Scientist: A helical surface on the antibiotic biosynthesis monooxygenase from Burkholderiales mixes small nonpolar side chains with charges of both signs. How does a nanobody cover the one while satisfying the other?

The target is: MIIEVTTLHIHPGQNQAFEAAITQAAQSFIAPFPGCLGYSIRRCIEERSQYVIEIRWKTLEDHMEGFRKSKVFTAWRAAISEHFAQAPGTFHYECLEQYSA

The starting nanobody is: QVQLVESGGGLVQAGGSLRLSCAASRSLSSFGIVGWYRQAPGKQRELVADITKKGFTNYADSVKGRFTIARDNAKNTAYLQMNSLKPEDTAVYYCNAFRVRGGILDLWGQGTQVTVSS

The predicted pose of the binder on its target:
Amino acid sequence: MIIEVTTLHIHPGQNQAFEAAITQAAQSFIAPFPGCLGYSIRRCIEERSQYVIEIRWKTLEDHMEGFRKSKVFTAWRAAISEHFAQAPGTFHYECLEQYSA
Amino acid sequence: QVQLVESGGGLVQAGGSLRLSCAASRSLSSFGIVGWYRQAPGKQRELVADITKKGFTNYADSVKGRFTIARDNAKNTAYLQMNSLKPEDTAVYYCNAFRVRGGILDLWGQGTQVTVSS
Repeated sequence: MIIEVTTLHIHPGQNQAFEAAITQAAQSFIAPFPGCLGYSIRRCIEERSQYVIEIRWKTLEDHMEGFRKSKVFTAWRAAISEHFAQAPGTFHYECLEQYSA
Repeated sequence: QVQLVESGGGLVQAGGSLRLSCAASRSLSSFGIVGWYRQAPGKQRELVADITKKGFTNYADSVKGRFTIARDNAKNTAYLQMNSLKPEDTAVYYCNAFRVRGGILDLWGQGTQVTVSS
């Protein structure tokens, strides 16, 4: 399992529209995609225009060779990219440790 | 209804360049993403490059640094500049325009042949 962390920067004044768009798009295009184990969408407290979507993938290849090369990725970008003030930043992480209280 | 017509394909020697054009019959600006796909004989159609309404691009790894996509919404046209062409770039190239807002619409052109001789 790996975690995709994608940082999104949104045009000022478009937060509400973006939040509705990305929530619907993730349910339609991310959640059902093969290899997706779940996702979360977070709004930055310190920077109003910054968001993170975290997507758990079974493998890196499910993201990079599966999702990103599919027409579903095109649909995902078509649904939300109008709100972007800059290109998204994406990194992948392996879990070294996880604690739950 | 919107129609997409590709042009600019042809035969070129390896190392050469071609510029593909995709002309839309009506407003291209209603499409969030416009792009190019290609299909070689016996292979699946694959994404080559696409570009959002705001100009954010996405390229297949095999074409990065050699191909450049551009979009001119005012002229209802998208372009693919292909430099440093290789025999493995030989395929039919299809223009695609894709919209989600107001209902999914996925339009394809008829394709243009690109042949790169060694």

Colleague: Every structure and binding effect here is inferred by computation, not observed. Numbering runs sequentially along each chain, with no antibody scheme. Each step is compared with the reference, the best design so far, and every substitution is in the nanobody.

Scientist: Consider T52L, in CDR2, where threonine rests against target S81. Does it raise, lower, or preserve binding?

Colleague: Lowers it, by prediction. No reliable bound arrangement emerges, so its contacts are unknown. Leucine may be too large beside that serine.

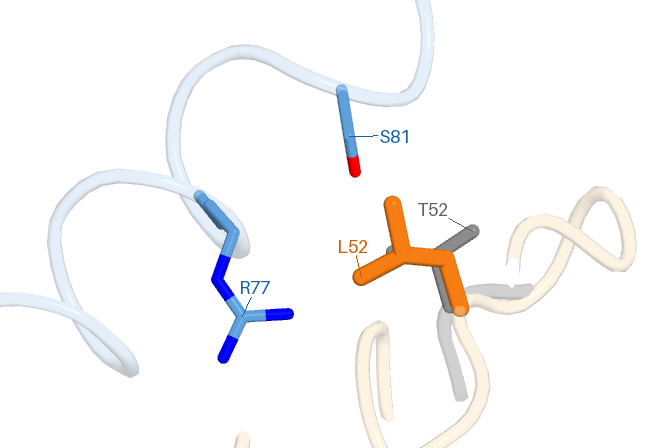
T52L near target R77 and S81, with the old side chain gray, the new one orange and target residues blue. The close-ups each come from a single predicted structure, whose polar contacts are dashed; the discussion ignores those that don't recur across predictions.

Scientist: In CDR3, R101 forms a salt bridge with target E82, and D106 with target K71. Is the R101Y, D106T variant an improvement over the reference?

Colleague: No, it's a large predicted setback, with no dependable docking. Losing both charge pairs is the likely cause, though this step cannot divide the blame.

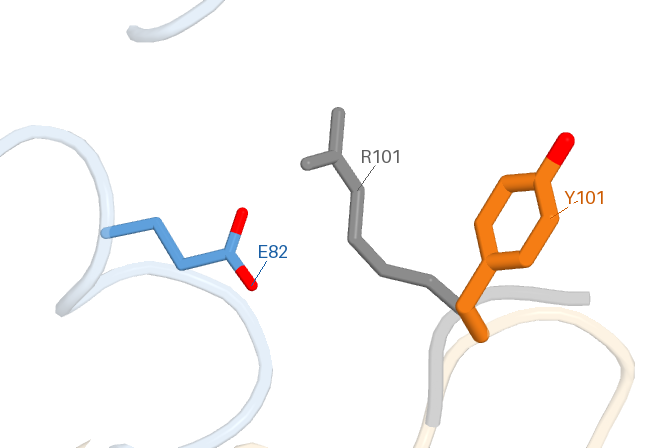
R101Y with target E82.

Scientist: I33, in CDR1, lies against target T74, R77 and A78, while T52 meets S81. How does I33Y with T52I change affinity?

Colleague: Probably lowers it sharply, and the modelled placement is uncertain. Both side chains grow, which could crowd the helix, but either might be responsible.

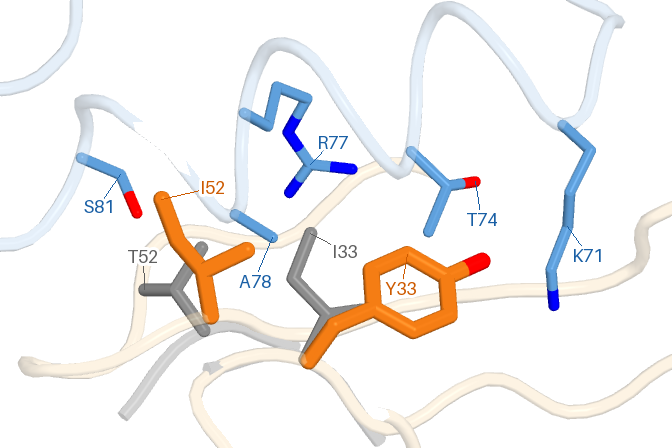
I33Y and T52I, laid onto the earlier design's pose, near target T74, R77, A78 and S81.

Scientist: D50, in CDR2, makes a salt bridge with target R77. Is the D50Q variant a weaker or stronger partner?

Colleague: Much weaker, the prediction says, with no convincing complex. Glutamine can hydrogen-bond but is longer and neutral, so R77 presumably loses its countercharge.

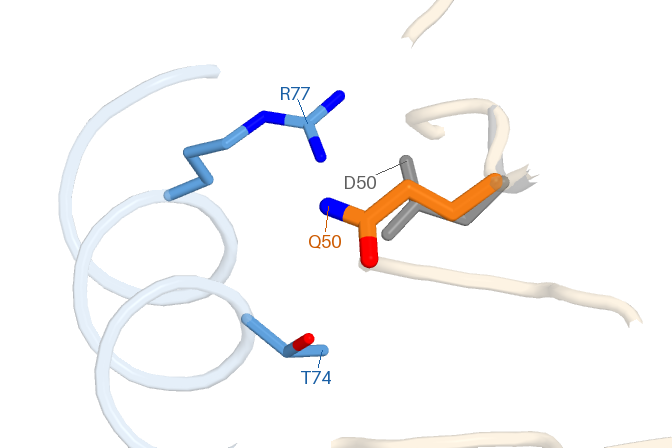
D50Q, laid onto the earlier design's pose, with target T74 and R77.

Scientist: F98, in CDR3, covers target K71, T74, A75 and A78. Before I put F98L on the order sheet, does it hurt binding?

Colleague: No, it's predicted to help greatly, and becomes the reference. Leucine keeps T74, A75 and A78 but releases K71, which the nanobody's framework Y37 now touches. Nanobody R101 also settles against target A79 and E82. Perhaps a smaller nonpolar group lets the surfaces seat more closely.

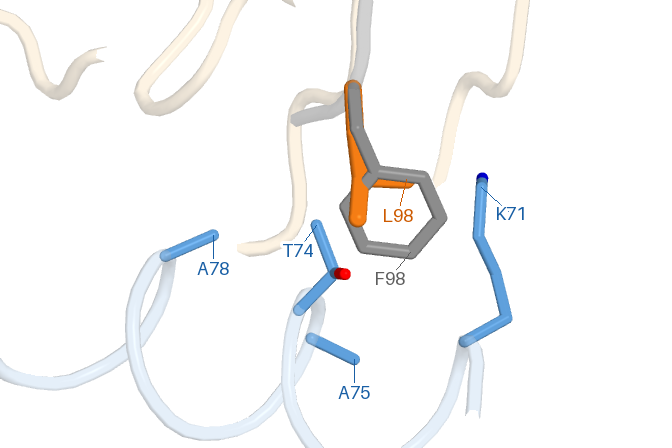
F98L among target K71, T74, A75 and A78.

Scientist: R101 now lies along target A79 and E82, pairs with E82's charge, and hydrogen-bonds to H83 and the A79 backbone. Consider R101L. Does binding rise, fall, or hold?

Colleague: It's predicted to fall. Leucine only grazes A79 and E82, and a hydrogen bond gained between nanobody K54 and target H11 doesn't compensate. Arginine's charged, hydrogen-bonding tip seems to matter.

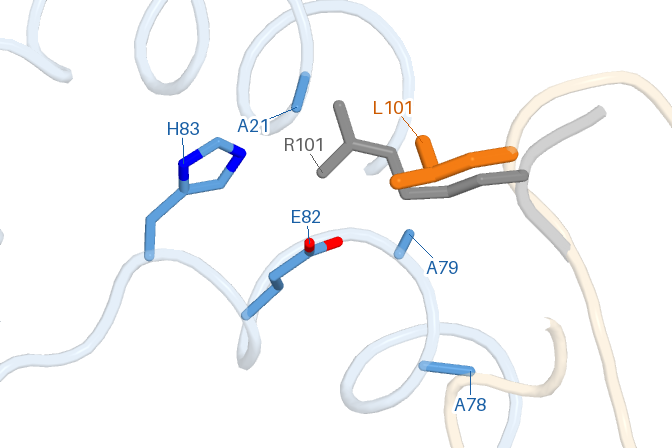
R101L near target A79, E82 and H83.

Scientist: I33 still sits on target T74, R77 and A78. Is I33L an improvement over the reference?

Colleague: No, predicted binding drops steeply, and the model finds no trustworthy fit. These residues are isomers, so shape is the likely issue: isoleucine branches closer to the backbone.

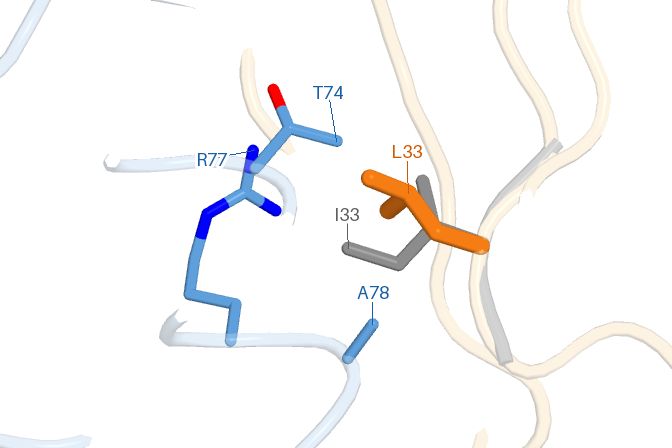
I33L, laid onto the earlier design's pose, with target T74, R77 and A78.

Scientist: F56, in CDR2, leans on the target loop at F84, Q86 and A87, and D106 pairs with target K71. How does F56L with D106E change affinity?

Colleague: Probably lowers it greatly, leaving the docking unresolved. Nonpolar character and negative charge both survive, so the lost ring or the longer acid may be at fault. This step can't separate them.

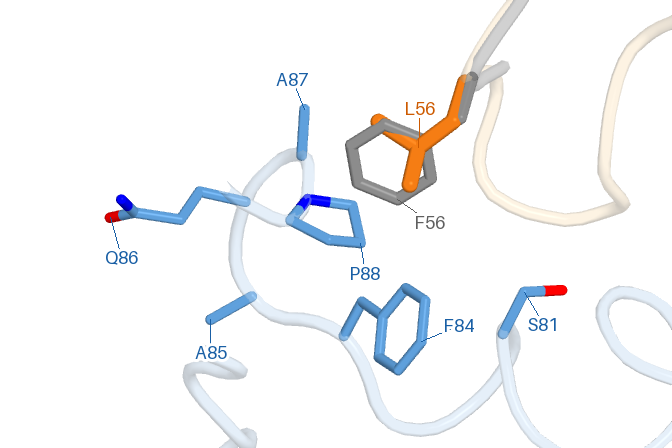
F56L beside target F84, Q86 and A87.

Scientist: What about I33N, at that contact with target T74, R77 and A78? A weaker or stronger partner?

Colleague: Far weaker, it appears from the model, which cannot place it securely. A polar amide is probably a poor cover for this patch. Since leucine also fares badly, the position seems to need shape as well as hydrophobicity.

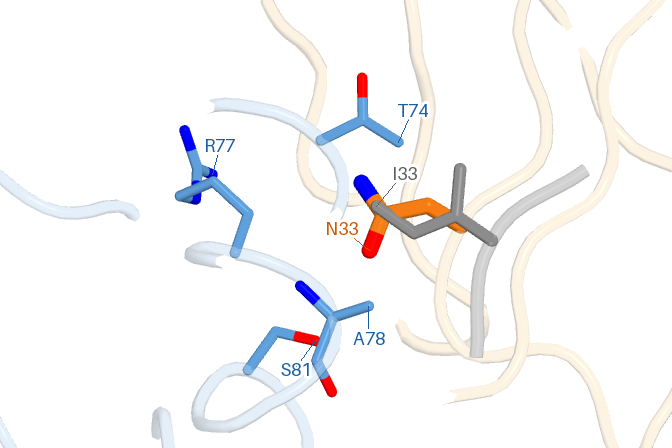
I33N near target T74, R77 and A78.

Scientist: D106N changes only the partner in the salt bridge to target K71. Before I order it, does it hurt binding?

Colleague: Yes, predicted binding suffers badly, and no firm complex emerges. Asparagine is almost the same size and shape as aspartate, which points to the missing charge.

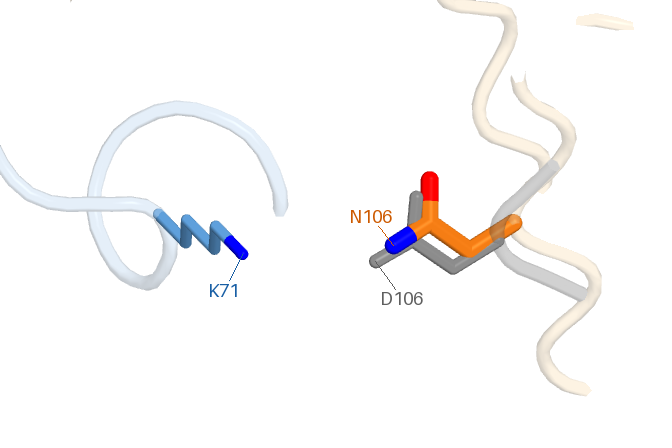
D106N with target K71.

Scientist: Consider D106Y, at the same salt bridge with target K71. Does it raise, lower, or preserve binding?

Colleague: Lowers it heavily, in the prediction, with no clear bound position. An aromatic ring can sometimes hold a lysine's positive charge, but here it apparently cannot replace the carboxylate.

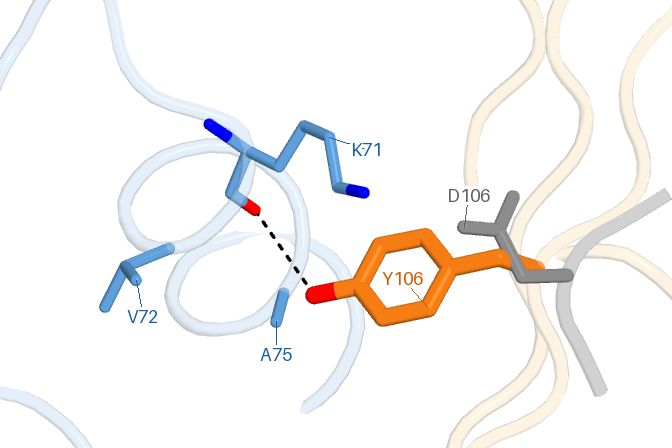
D106Y near target K71, V72 and A75.

Scientist: And D106Q, again replacing the acid opposite target K71? Is that an improvement over the reference?

Colleague: No, it's a long way backward in predicted binding, and its placement is doubtful. Extra reach with a neutral amide doesn't seem to stand in for the charge either.

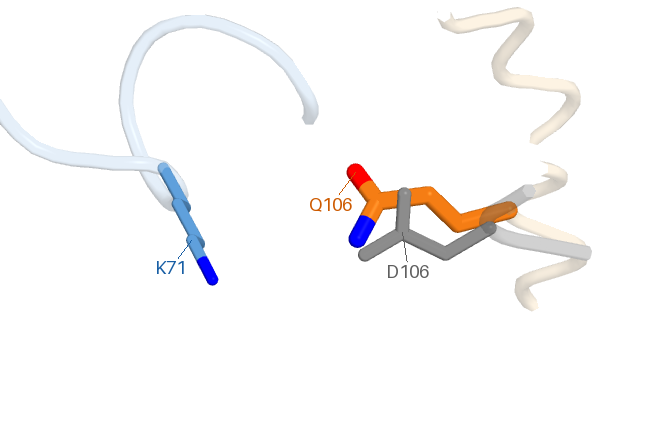
D106Q with target K71.

Scientist: R101 engages target A79, E82 and H83. How does R101Y alone change affinity?

Colleague: Probably lowers it a great deal. Tyrosine only brushes target A78, A79, E82 and H83, without the salt bridge or hydrogen bonds. As with leucine, an uncharged side chain seems unable to do arginine's work.

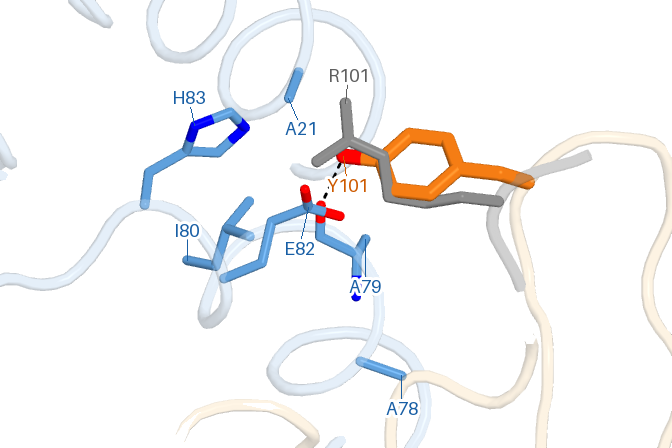
R101Y near target A78, A79, E82 and H83.

Scientist: F56S replaces the ring against target F84, Q86 and A87. Is that variant a weaker or stronger partner?

Colleague: It's expected to be much weaker, and has no well-defined docking. Serine is small and polar, so it probably leaves the loop uncovered.

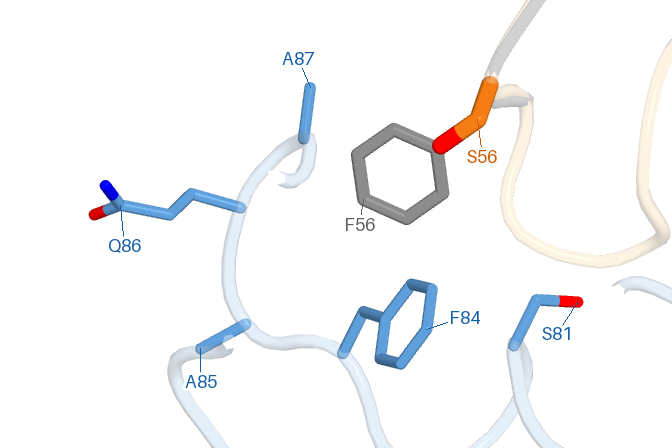
F56S, laid onto the earlier design's pose, with target F84, Q86 and A87.

Scientist: N58, in CDR2, rests against target R77. Before N58L goes on the order sheet, does it hurt binding?

Colleague: No, it's predicted to help, and joins F98L in the reference. Leucine touches the same residue, so the contacts alone don't explain the gain. A nonpolar group may suit the hydrocarbon stretch of arginine's side chain.

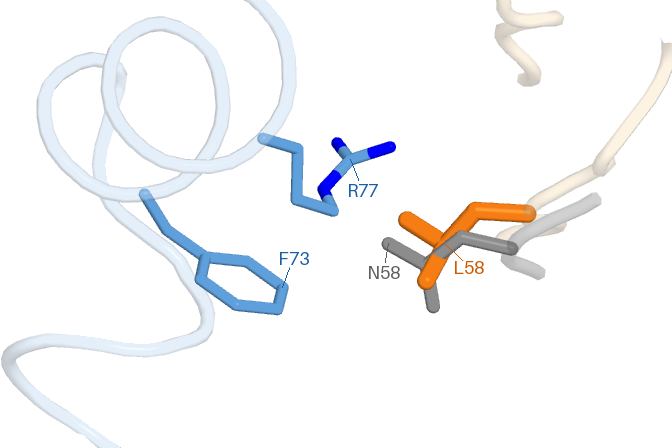
N58L near target F73 and R77.

Scientist: N96, in CDR3, makes only glancing contact with target K71 in the reference. Consider N96K. Does binding rise, fall, or hold?

Colleague: It's computed to fall sharply, with no credible bound arrangement. A longer, positive side chain could repel K71 or compete with it for nanobody D106.

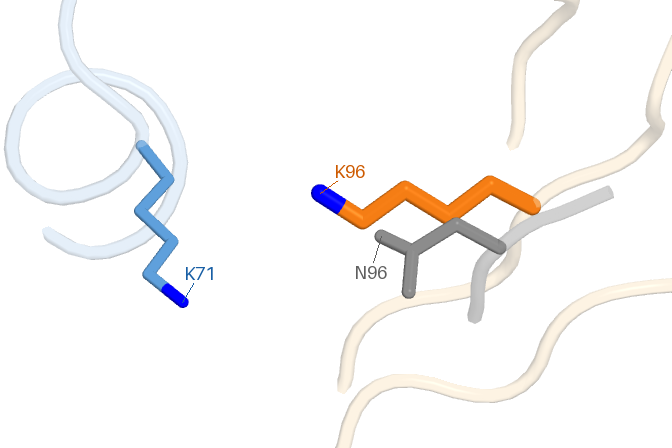
N96K with target K71.

Scientist: In CDR2, T52 now just skims target S81, and K54 lies against target E82. Is T52S with K54G an improvement over the reference?

Colleague: Yes, a predicted improvement, and both are carried forward. S52 still skims S81, while G54 has no lasting target contact, so no new interaction accounts for it. Smaller residues might let the loop relax, but neither can be credited alone.

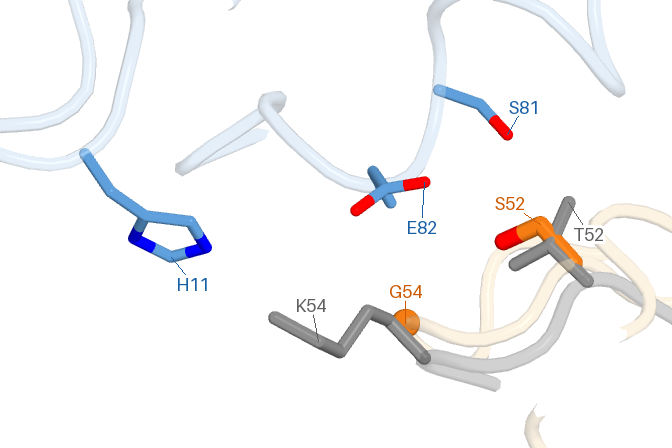
T52S and K54G near target H11, S81 and E82.

Scientist: Which design comes out best overall?

Colleague: The one combining F98L, N58L, T52S and K54G. Its interface is modelled with confidence, and it is predicted to bind far better than the start.

Its sequence is: QVQLVESGGGLVQAGGSLRLSCAASRSLSSFGIVGWYRQAPGKQRELVADISKGGFTLYADSVKGRFTIARDNAKNTAYLQMNSLKPEDTAVYYCNALRVRGGILDLWGQGTQVTVSS

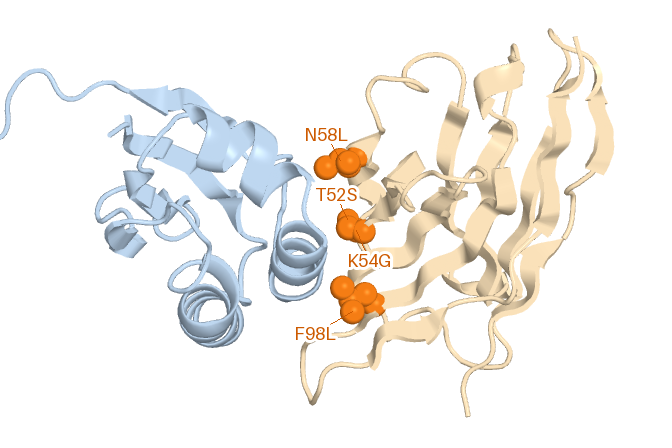
The whole final complex, with the target pale blue, the nanobody pale orange and side chains that differ from the start as orange spheres.

Scientist: So what does this target want from a binder?

Colleague: The predictions favor a closely fitted nonpolar center flanked by matched charges. Nanobody I33 and L98 cover the target helix around T74 and A78, with isoleucine preferred at 33 and leucine over phenylalanine at 98. F56 supplies a large nonpolar face for the loop at target F84, Q86 and A87. Around these, nanobody D50 pairs with target R77, D106 with K71, and R101 with E82. Nanobody K53 also pairs with E82, V100 touches target F29, A75 and A79, and Y37 meets K71, though those positions go untested.

The predictions also favor leucine at nanobody position 58 and, as a pair, small residues at 52 and 54. They argue against neutralizing D50, R101 or D106, placing a lysine at 96, enlarging 52, shrinking 56 to serine, or assuming that even an isomer can replace I33.